The starting design was an antibody Fv that sat against a DUF427 domain-containing protein, reaching its strands and loops with both the heavy chain (HC) and the light chain (LC). All structures and binding effects described here were computed, not measured.

Target: MTRQCLDKDIKIRPAKGRVHVMFDDAEIGSSLNALELDEPGAPLRIYLPREDVREDVLERSETRTTCPYKGEAHYYTLKTLTADGPDQVWYYPDPCPLVEPIRDHLAFWGDKIEYRYSEV

Starting design: VH: QVQLQQSGPRLVRPSQTLSLTCAISGDSVSSKLSAWSWIRQSPSRGLEWLGRTYWDSSVKNKYAVSVESRITVNPDTSRNQFTLQLNSVTPEDTALYYCAREFYRGDWPTEFDYWGQGTLVTVSS VL: QSALTQPASVSGSPGQSITISCTGTSSDVGVSDFIHWYQQHPDKAPKVLLYELSKRPSGVSSRFSGSKSGNTASLTISGLQAEDQADYHCQSLDSDYNAVFGGGTKLTVL

In silico complex, binder last:
């Protein structure tokens, strides 16, 4: 049975330039194809294509959350030599139709996560 | 540990501006991970969320529709505090006012985990 | 717009179990487990009792439990004690992530 997907005025657009994702001052991903997801009432989210993120720092998590507008989120724990970031990475493996463009993309949030931008 | 300490006048006349301050210790008002809210409580309305301020590459605000034309919430990084201004008050704005913290955990806002002590504000002539 | 509906009051005797309901809609309580409960003693600020439907913060007794069915979330207090006499508030989010509170329930321990 397909889960219910409700409508919301979510906008998705390309980020400008190259986006770098930092965790504990180490770069864990870099992309020219990042997406900005602008959801009413929430902080701007930056989604990077999965292939542009270091796989060696991602440990699968059993955490799941369900958003009525985006779908079921699956999580990774960030693991580096200097720090752990439990559940600080998420993705939607089967996103709701209105956010289809974030399929195969990862988003990041945590106290040691920073986004940096550089010119093309 | 986070603590929130409120201050401000307890009596305000109709049509004036209600102003309250919430001083923060144990966290930063400019933290990307925290959002800072004002909530009020009255016998007739119960708990009512008024609005929040948070960081999203810049200072952002979200206000409840019921007060959005009259409310301003401002962070002050130099004093590590945030303020409530509610313009054009009426006796209906008489309430116990709280400041509170919430996070954005994963893709969702969290519960209000730390609250100020409360300030009873009376609006009357 | 829609407030969450709670009974204005409930009562029980020490040792009994009681349940406080929080009814919303299919677009808030019905589709999300982001329901929080707050306990508020007289002249005190609310404090988190349960978060994300049924999770307990450190230090909260296992006598407090949460669940939902359809569009109604429930707080259950087992083994009722005098110190449980307080106001109880449920809270969810609307589609814009505005916080929405229930009207509150006064629990009297007889």
């Amino acid at each position: 049975m397909t889960r219910q997907c409700l409508d919301k005025d979510i906008k998705i657009r390309p980020a400008k330039g190259r986006v770098h994702v930092m965790f504990d001052d180490a770069e864990i991903g870099s992309s020219l194809n990042a997406l900005e997801l602008d959801e009413p009432g929430a902080p701007l989210r930056i989604y990077l294509p999965r292939e542009d993120v270091r796989e060696d720092v991602l440990e699968r998590s059993e955490t799941r959350t369900t958003c009525p507008y985006k779908g079921e989120a699956h999580y990774y724990t960030l693991k580096t030599l200097t720090a752990d970031g439990p559940d600080q990475v998420w993705y939607y493996p089967d996103p709701c139709p209105l956010v289809e463009p974030i399929r195969d993309h990862l988003a990041f949030w945590g106290d040691k996560i920073e986004y940096r931008y550089s010119e093309v | 540990q986070v603590q929130l300490q409120q201050s401000g006048p307890r009596l305000v006349r109709p049509s004036q501006t209600l102003s309250l301050t919430c001083a923060i210790s144990g966290d930063s008002v400019s933290s990307k991970l925290s959002a800072w809210s004002w909530i009020r409580q009255s016998p007739s309305r119960g708990l009512e969320w008024l609005g929040r301020t948070y960081w999203d590459s810049s200072v952002k605000n979200k206000y409840a529709v019921s007060v959005e034309s009259r409310i301003t919430v401002n962070p002050d990084t130099s004093r590590n505090q945030f303020t409530l201004q509610l313009n054009s008050v009426t006796p209906e704005d008489t309430a116990l006012y709280y400041c509170a913290r919430e996070f954005y955990r994963g893709d969702w806002p969290t519960e209000f985990d730390y609250w100020g002590q409360g300030t009873l504000v009376t609006v009357s002539s | 717009q829609s407030a969450l509906t709670q009974p204005a009051s409930v009562s029980g005797s020490p040792g009994q179990s009681i349940t406080i309901s929080c009814t919303g809609t299919s677009s808030d309580v019905g589709v999300s487990d982001f329901i929080h409960w707050y306990q508020q003693h007289p002249d005190k600020a609310p404090k988190v009792l349960l978060y994300e439907l049924s999770k307990r913060p450190s230090g909260v007794s296992s006598r407090f439990s949460g669940s939902k069915s359809g569009n109604t979330a429930s707080l259950t207090i087992s083994g009722l004690q005098a110190e449980d006499q307080a106001d109880y508030h449920c809270q969810s989010l609307d589609s814009d992530y505005n916080a929405v509170f229930g009207g509150g329930t006064k629990l009297t321990v007889l």

Numbering runs sequentially along each chain. Antibody residues carry HC or LC, and unprefixed residues are the target's.

In CDR-H3, HC Asp107 formed salt bridges with Arg45 and Lys70, lay against Trp90 and hydrogen-bonded to Tyr92, while HC Trp108 covered Cys67 and Pro68. CDR-H1 met the stretch from Gly110 to Ile113, and CDR-H2 rested on Pro43 and Leu44. CDR-L1 lay over Thr65 and Pro68, and CDR-L3 reached Lys8, Tyr69 and the loop from Glu39 to Ala42. This design was the first reference, meaning the best so far, on which each candidate was built.

The first candidate combined HC p.Leu33Ile, HC p.Asp56Ile and LC p.Ser27Asp. HC Leu33 had touched Gly110 and Asp111, HC Asp56 had contacted Pro43 and hydrogen-bonded to the Leu44 backbone, and LC Ser27 had grazed Leu6. This sequence was predicted to bind with about unchanged tightness and was not kept. HC Ile33 added Trp109 while HC Ile56 lost Leu44, so gains and losses may have cancelled.

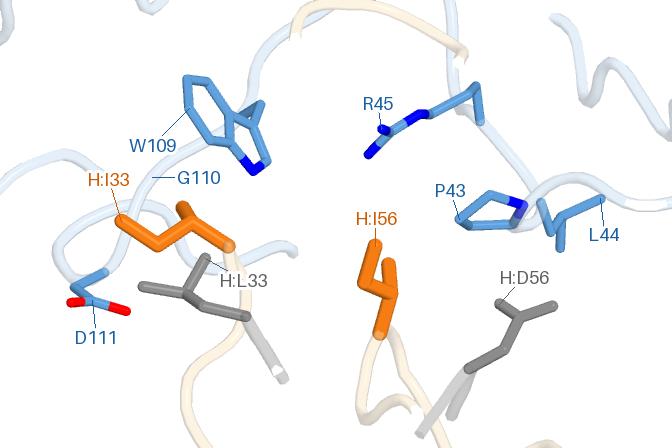
HC p.Leu33Ile and HC p.Asp56Ile near Pro43, Leu44 and Trp109, with old side chains gray, new ones orange and target residues blue. Each close-up shows one of several predicted models, with close polar atoms joined by dashes; the text counts only contacts that most of the models share.

Next came HC p.Arg52Ser, LC p.Ser95Glu and LC p.Tyr97Asp. HC Arg52 had no stable contact, the LC Ser95 backbone had bonded to Lys8, and LC Tyr97 had hydrogen-bonded to Glu39 while covering Gly41 and Ala42. One would expect this variant to bind more weakly than the reference. LC Glu95 lost contact, and LC Asp97 paired with Lys8 but sat near Glu39, where repulsion plausibly offset the new salt bridge.

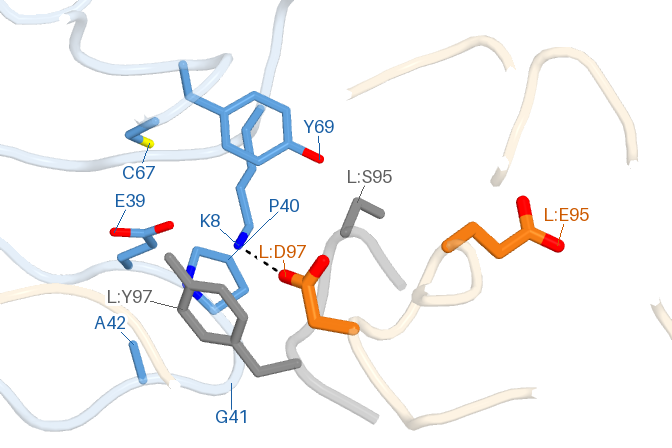
LC p.Tyr97Asp and LC p.Ser95Glu with Lys8, Glu39 and Tyr69.

LC p.Phe34Leu and LC p.Asp96Asn replaced a ring resting on Thr65 and an aspartate skimming Lys8, Pro40 and Gly41. The predicted affinity came out ahead, and this became the reference. LC Leu34 made no lasting contact, but LC Ser32 now met Pro68 and the HC Arg105 backbone bonded to Tyr75. Removing the ring may have let neighbouring loops settle.

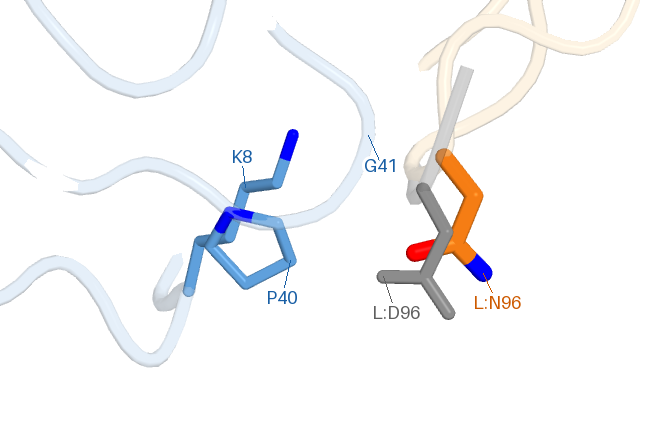
LC p.Asp96Asn beside Lys8, Pro40 and Gly41.

LC p.Asp33Thr changed a CDR-L1 residue that had leaned on Thr66 and hydrogen-bonded to it. The sequence containing it bound about as tightly in the model, so the reference stood. Threonine stayed against Thr66 and bonded to its backbone, apparently an equivalent arrangement.

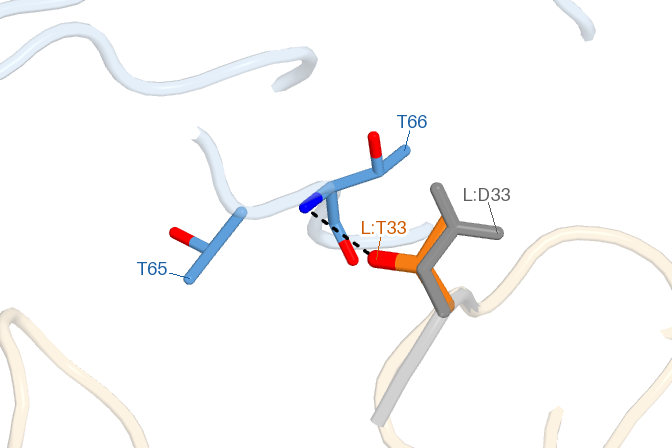
LC p.Asp33Thr beside Thr65 and Thr66.

LC p.Asp33Glu lengthened that same partner of Thr66 while keeping its charge. One would expect this variant to bind more tightly, and it became the reference. Glutamate still touched Thr66 but without the hydrogen bond, while HC Tyr104 left Pro43 and LC Ser32 left Pro68. These contacts did not explain the gain.

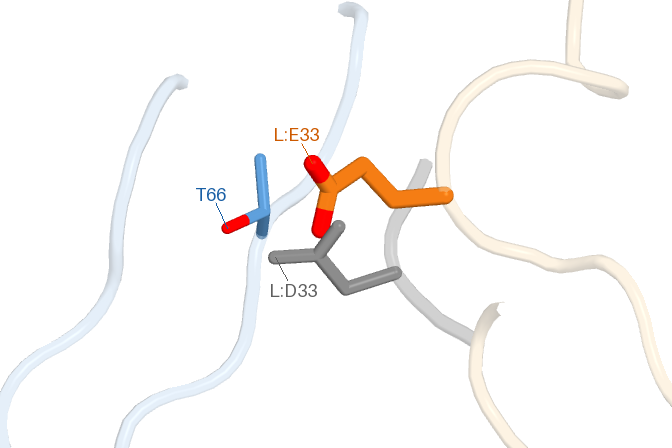
LC p.Asp33Glu beside Thr66.

HC p.Asp107Met and LC p.Leu34Ile altered the aspartate bridging Arg45 and Lys70 and a leucine brushing Thr66. The computed affinity came out behind the reference. Methionine lay against Leu37, Arg45, Lys70 and Trp90 but offered neither the salt bridges nor the bond to Tyr92. Since LC Ile34 behaved much like leucine, the lost charge pairing was the likelier cause.

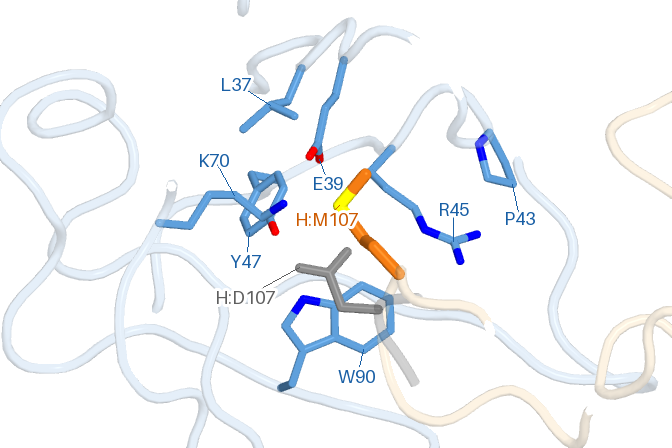
HC p.Asp107Met among Leu37, Arg45, Lys70 and Trp90.

Another candidate carried HC p.Ser58Gly, HC p.Trp108Asn and HC p.Glu111Pro. Of the old residues, only the tryptophan had steadily touched the target, along Thr65 to Cys67. This sequence was predicted to bind with similar tightness and was set aside. HC Asn108 kept Thr65 and bonded to the Thr66 backbone, suggesting that a small polar group could stand in for the ring.

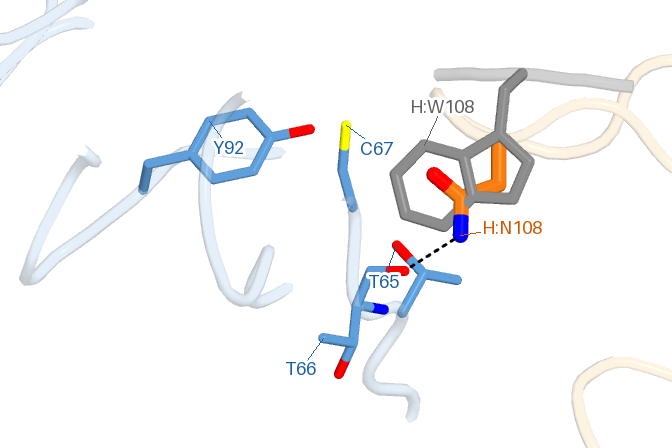
HC p.Trp108Asn with Thr65, Thr66 and Cys67.

HC p.Gly106Lys was paired with LC p.Tyr97Ile. The glycine had lightly touched Arg45, Tyr75, Asp87 and Trp90, and the tyrosine had held Glu39. One would expect this variant to bind far more weakly than the reference. HC Lys106 reached Thr63, Thr65 and Tyr75, but LC Ile97 lost Glu39, and HC Ser31 and HC Lys32 lost their bonds to Asp111. Either the missing tyrosine or new bulk in CDR-H3 could have been responsible.

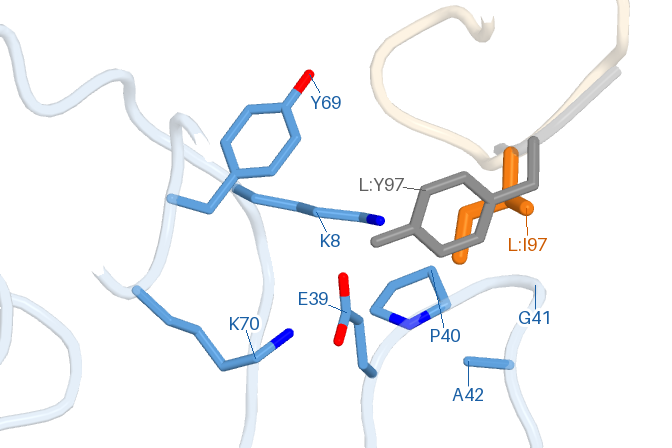
LC p.Tyr97Ile facing Glu39, Gly41 and Ala42.

LC p.Leu34Asp and LC p.Ser95Val changed the leucine near Thr66 and the serine bonded to Lys8. The modelled affinity came out about even, and neither was kept. LC Asp34 only grazed Pro68, while LC Val95 rested on Lys8 and Tyr69. The bond to Lys8 survived, presumably because it used the antibody's backbone and valine left that in place.

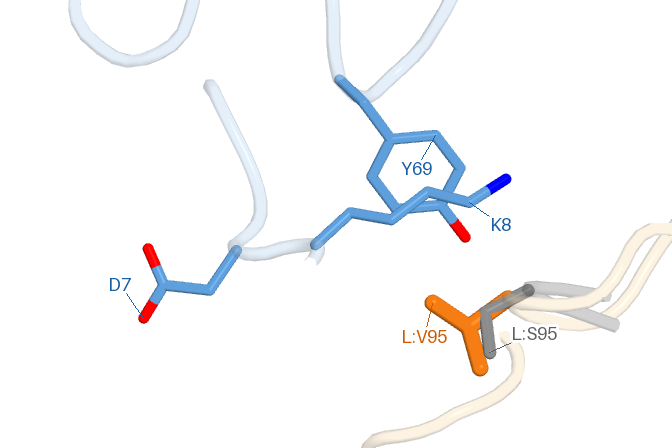
LC p.Ser95Val with Lys8 and Tyr69.

HC p.Lys32Tyr replaced a CDR-H1 lysine that had lain along Trp109 and Gly110 and hydrogen-bonded to the Ile113 backbone. The sequence containing it was predicted to bind far more loosely. Tyrosine preserved the packing and the main-chain bonds to Trp109 and Asp111 but missed Ile113, and LC Glu33 slipped off Thr66. Lysine's flexible, amine-tipped chain probably reached a backbone carbonyl that a rigid ring could not.

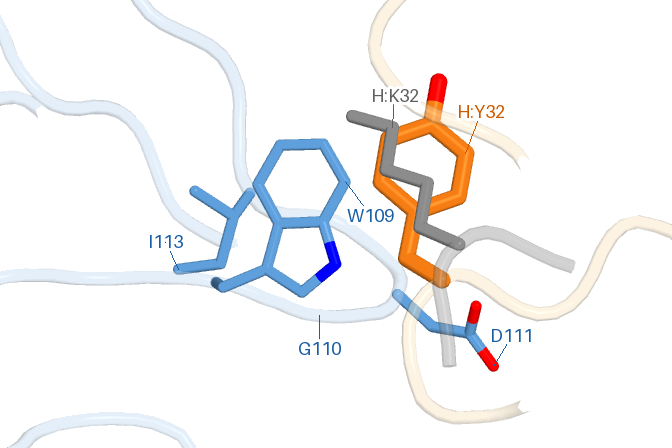
HC p.Lys32Tyr with Trp109, Gly110, Asp111 and Ile113.

HC p.Trp55Phe, LC p.Gly30Ala and LC p.Ile35Leu came together. The tryptophan had skimmed Trp109, and the others had no stable contact. One would expect this variant to bind more tightly, and it became the reference. HC Phe55 still skimmed Trp109, LC Ala30 approached Gln4 and Leu6, the LC Val31 backbone bonded to Gln4, and LC Ser32 and LC Leu34 met Pro68. CDR-L1 may have seated better, though no single substitution could be credited.

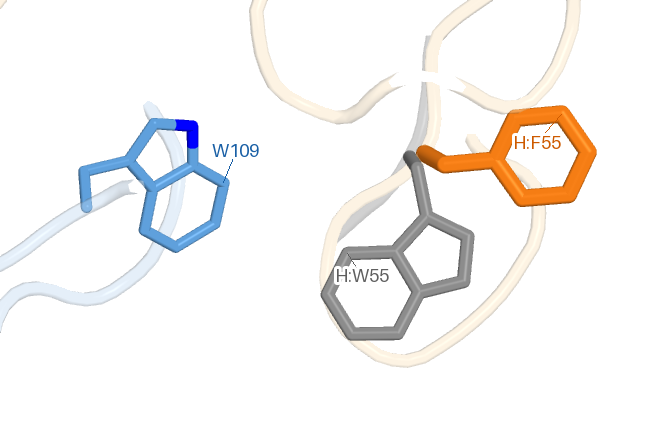
HC p.Trp55Phe beside Trp109.

LC p.Asn96Asp restored the starting residue at a position just touching Pro40 and Gly41. The predicted affinity came out roughly even, so asparagine stayed. Contacts were unchanged, hinting that the earlier paired gain owed more to LC p.Phe34Leu.

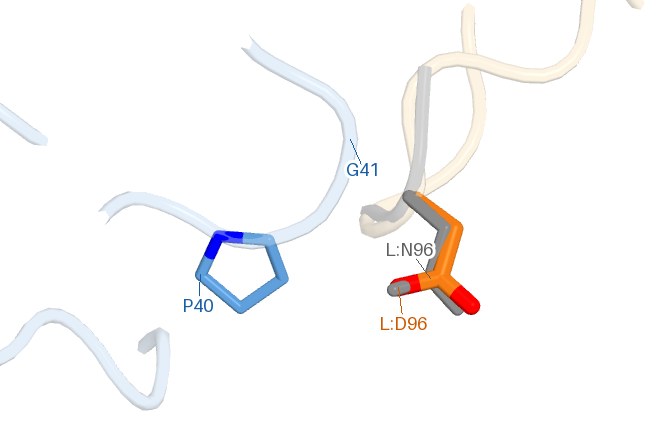
LC p.Asn96Asp beside Pro40 and Gly41.

HC p.Trp108Thr removed a ring that by then only brushed Arg45 and Thr65 to Cys67. The sequence containing it bound with essentially unchanged tightness in the model and was not adopted. Threonine touched Thr65 and hydrogen-bonded to it, again suggesting that bulk was dispensable here.

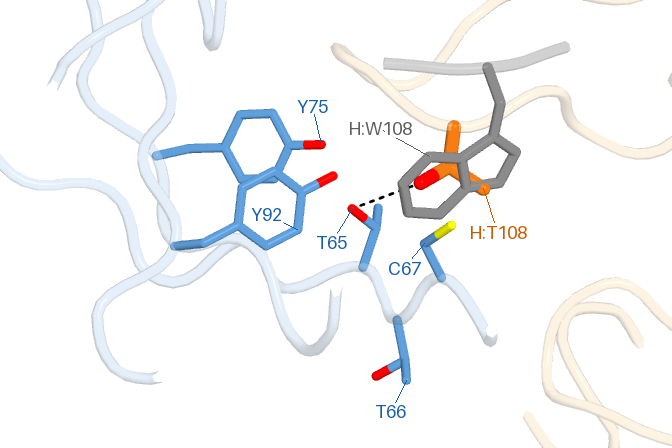
HC p.Trp108Thr with Thr65, Thr66 and Cys67.

LC p.Val31Ser and LC p.Tyr97Glu changed the valine whose backbone held Gln4 and the tyrosine spanning Glu39, Gly41, Ala42 and Tyr69. One would expect this variant to bind far more weakly than the reference. LC Glu97 formed a salt bridge with Lys8 but brought its charge close to Glu39, and the Gln4 bond disappeared. Repulsion, lost ring packing and a looser CDR-L1 may all have contributed.

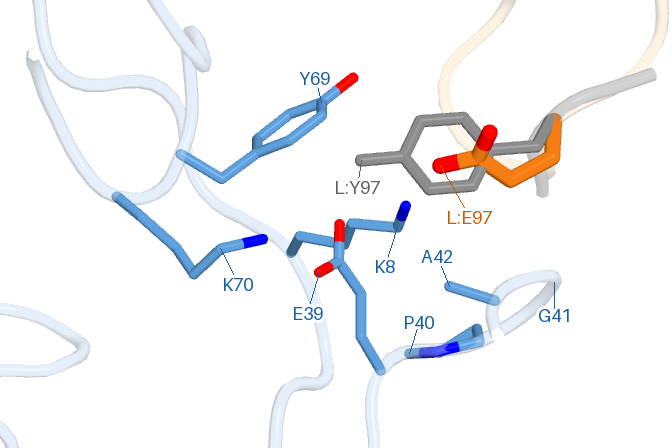
LC p.Tyr97Glu with Lys8, Glu39 and Tyr69.

HC p.Ser31Lys and LC p.Tyr97Val replaced the hydrogen-bond partners of Asp111 and Glu39, respectively. The computed affinity came out behind the reference. HC Lys31 touched Asp111 without forming a salt bridge, and LC Val97 retained only Gly41 and Ala42. Losing the hydroxyl bonds was a plausible cause.

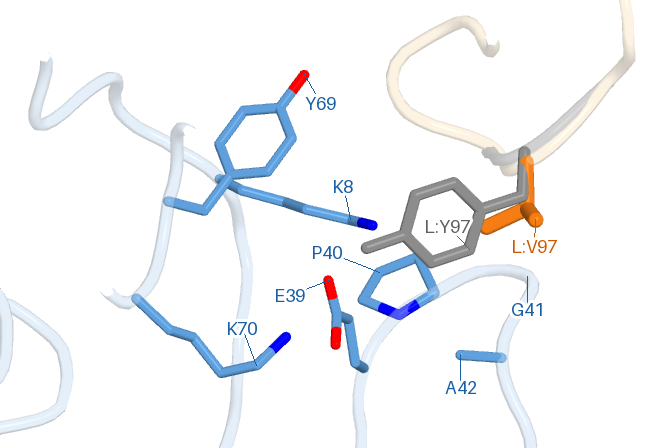
LC p.Tyr97Val facing Glu39, Gly41 and Ala42.

LC p.Asp94Ser altered a CDR-L3 residue in glancing contact with Tyr69. This sequence was predicted to bind about as tightly, leaving the reference in place. Serine made the same faint contact, so the charge seemed to matter little.

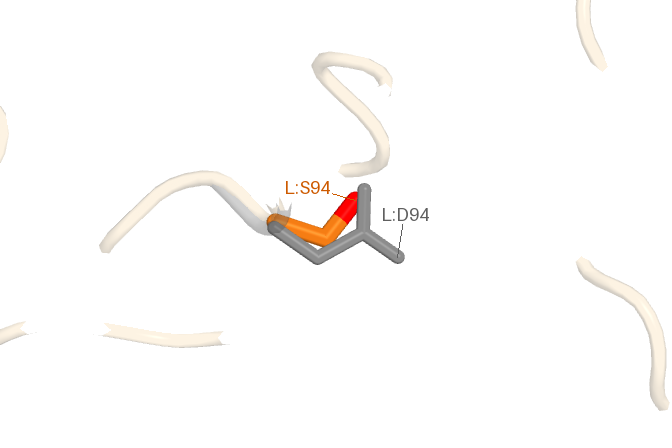
LC p.Asp94Ser, with no target residue near enough to be drawn.

HC p.Ser31Gly, LC p.Ser32Arg and LC p.Glu33Asp changed residues that had engaged Asp111, Pro68 and Thr66, respectively. One would expect this variant to bind far more weakly than the reference. HC Gly31 lost the hydrogen bond, LC Arg32 only grazed Leu6 and Pro68, and LC Asp33 stayed on Thr66. The candidate also undid an earlier favorable substitution, so several effects probably added up.

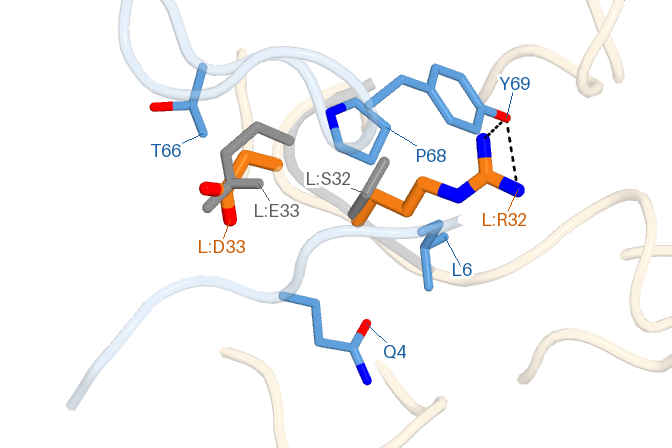
LC p.Ser32Arg and LC p.Glu33Asp near Leu6, Thr66 and Pro68.

The best design overall carried HC p.Trp55Phe together with LC p.Gly30Ala, LC p.Asp33Glu, LC p.Phe34Leu, LC p.Ile35Leu and LC p.Asp96Asn. It was predicted to bind far more tightly than the starting design, and its interface was modelled with confidence.

Best design: VH: QVQLQQSGPRLVRPSQTLSLTCAISGDSVSSKLSAWSWIRQSPSRGLEWLGRTYFDSSVKNKYAVSVESRITVNPDTSRNQFTLQLNSVTPEDTALYYCAREFYRGDWPTEFDYWGQGTLVTVSS VL: QSALTQPASVSGSPGQSITISCTGTSSDVAVSELLHWYQQHPDKAPKVLLYELSKRPSGVSSRFSGSKSGNTASLTISGLQAEDQADYHCQSLDSNYNAVFGGGTKLTVL

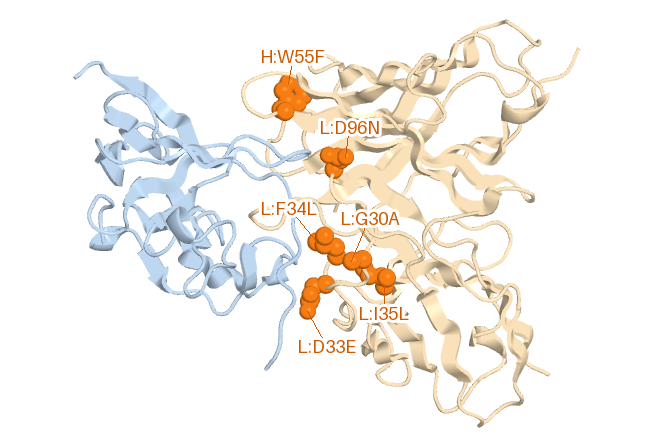
The whole final complex, with the target pale blue, the antibody pale orange and side chains that differ from the start as orange spheres.

For this target, the predictions favored keeping a set of polar anchors. One was aspartate at HC 107, facing Arg45, Lys70 and Tyr92. Another was lysine at HC 32, reaching the Ile113 backbone, with serine at HC 31 bonding to Asp111 beside it. The other was tyrosine at LC 97, whose hydroxyl suited Glu39 while its ring covered Gly41, Ala42 and Tyr69. Only the lysine was tested alone, but every candidate that replaced the tyrosine fell behind.

Around those anchors, the predicted gains all involved conservative substitutions in CDR-L1, which faced Gln4, Thr66 and Pro68. Glutamate was favored at LC 33, and the best loop also had alanine at LC 30, serine at LC 32 and leucine at LC 34 and LC 35. HC 108, LC 94 and LC 96 accepted small polar residues with little predicted change. The predictions argued against an acid or a branched aliphatic residue at LC 97, tyrosine at HC 32, and trading the charge at HC 107 for hydrophobic packing.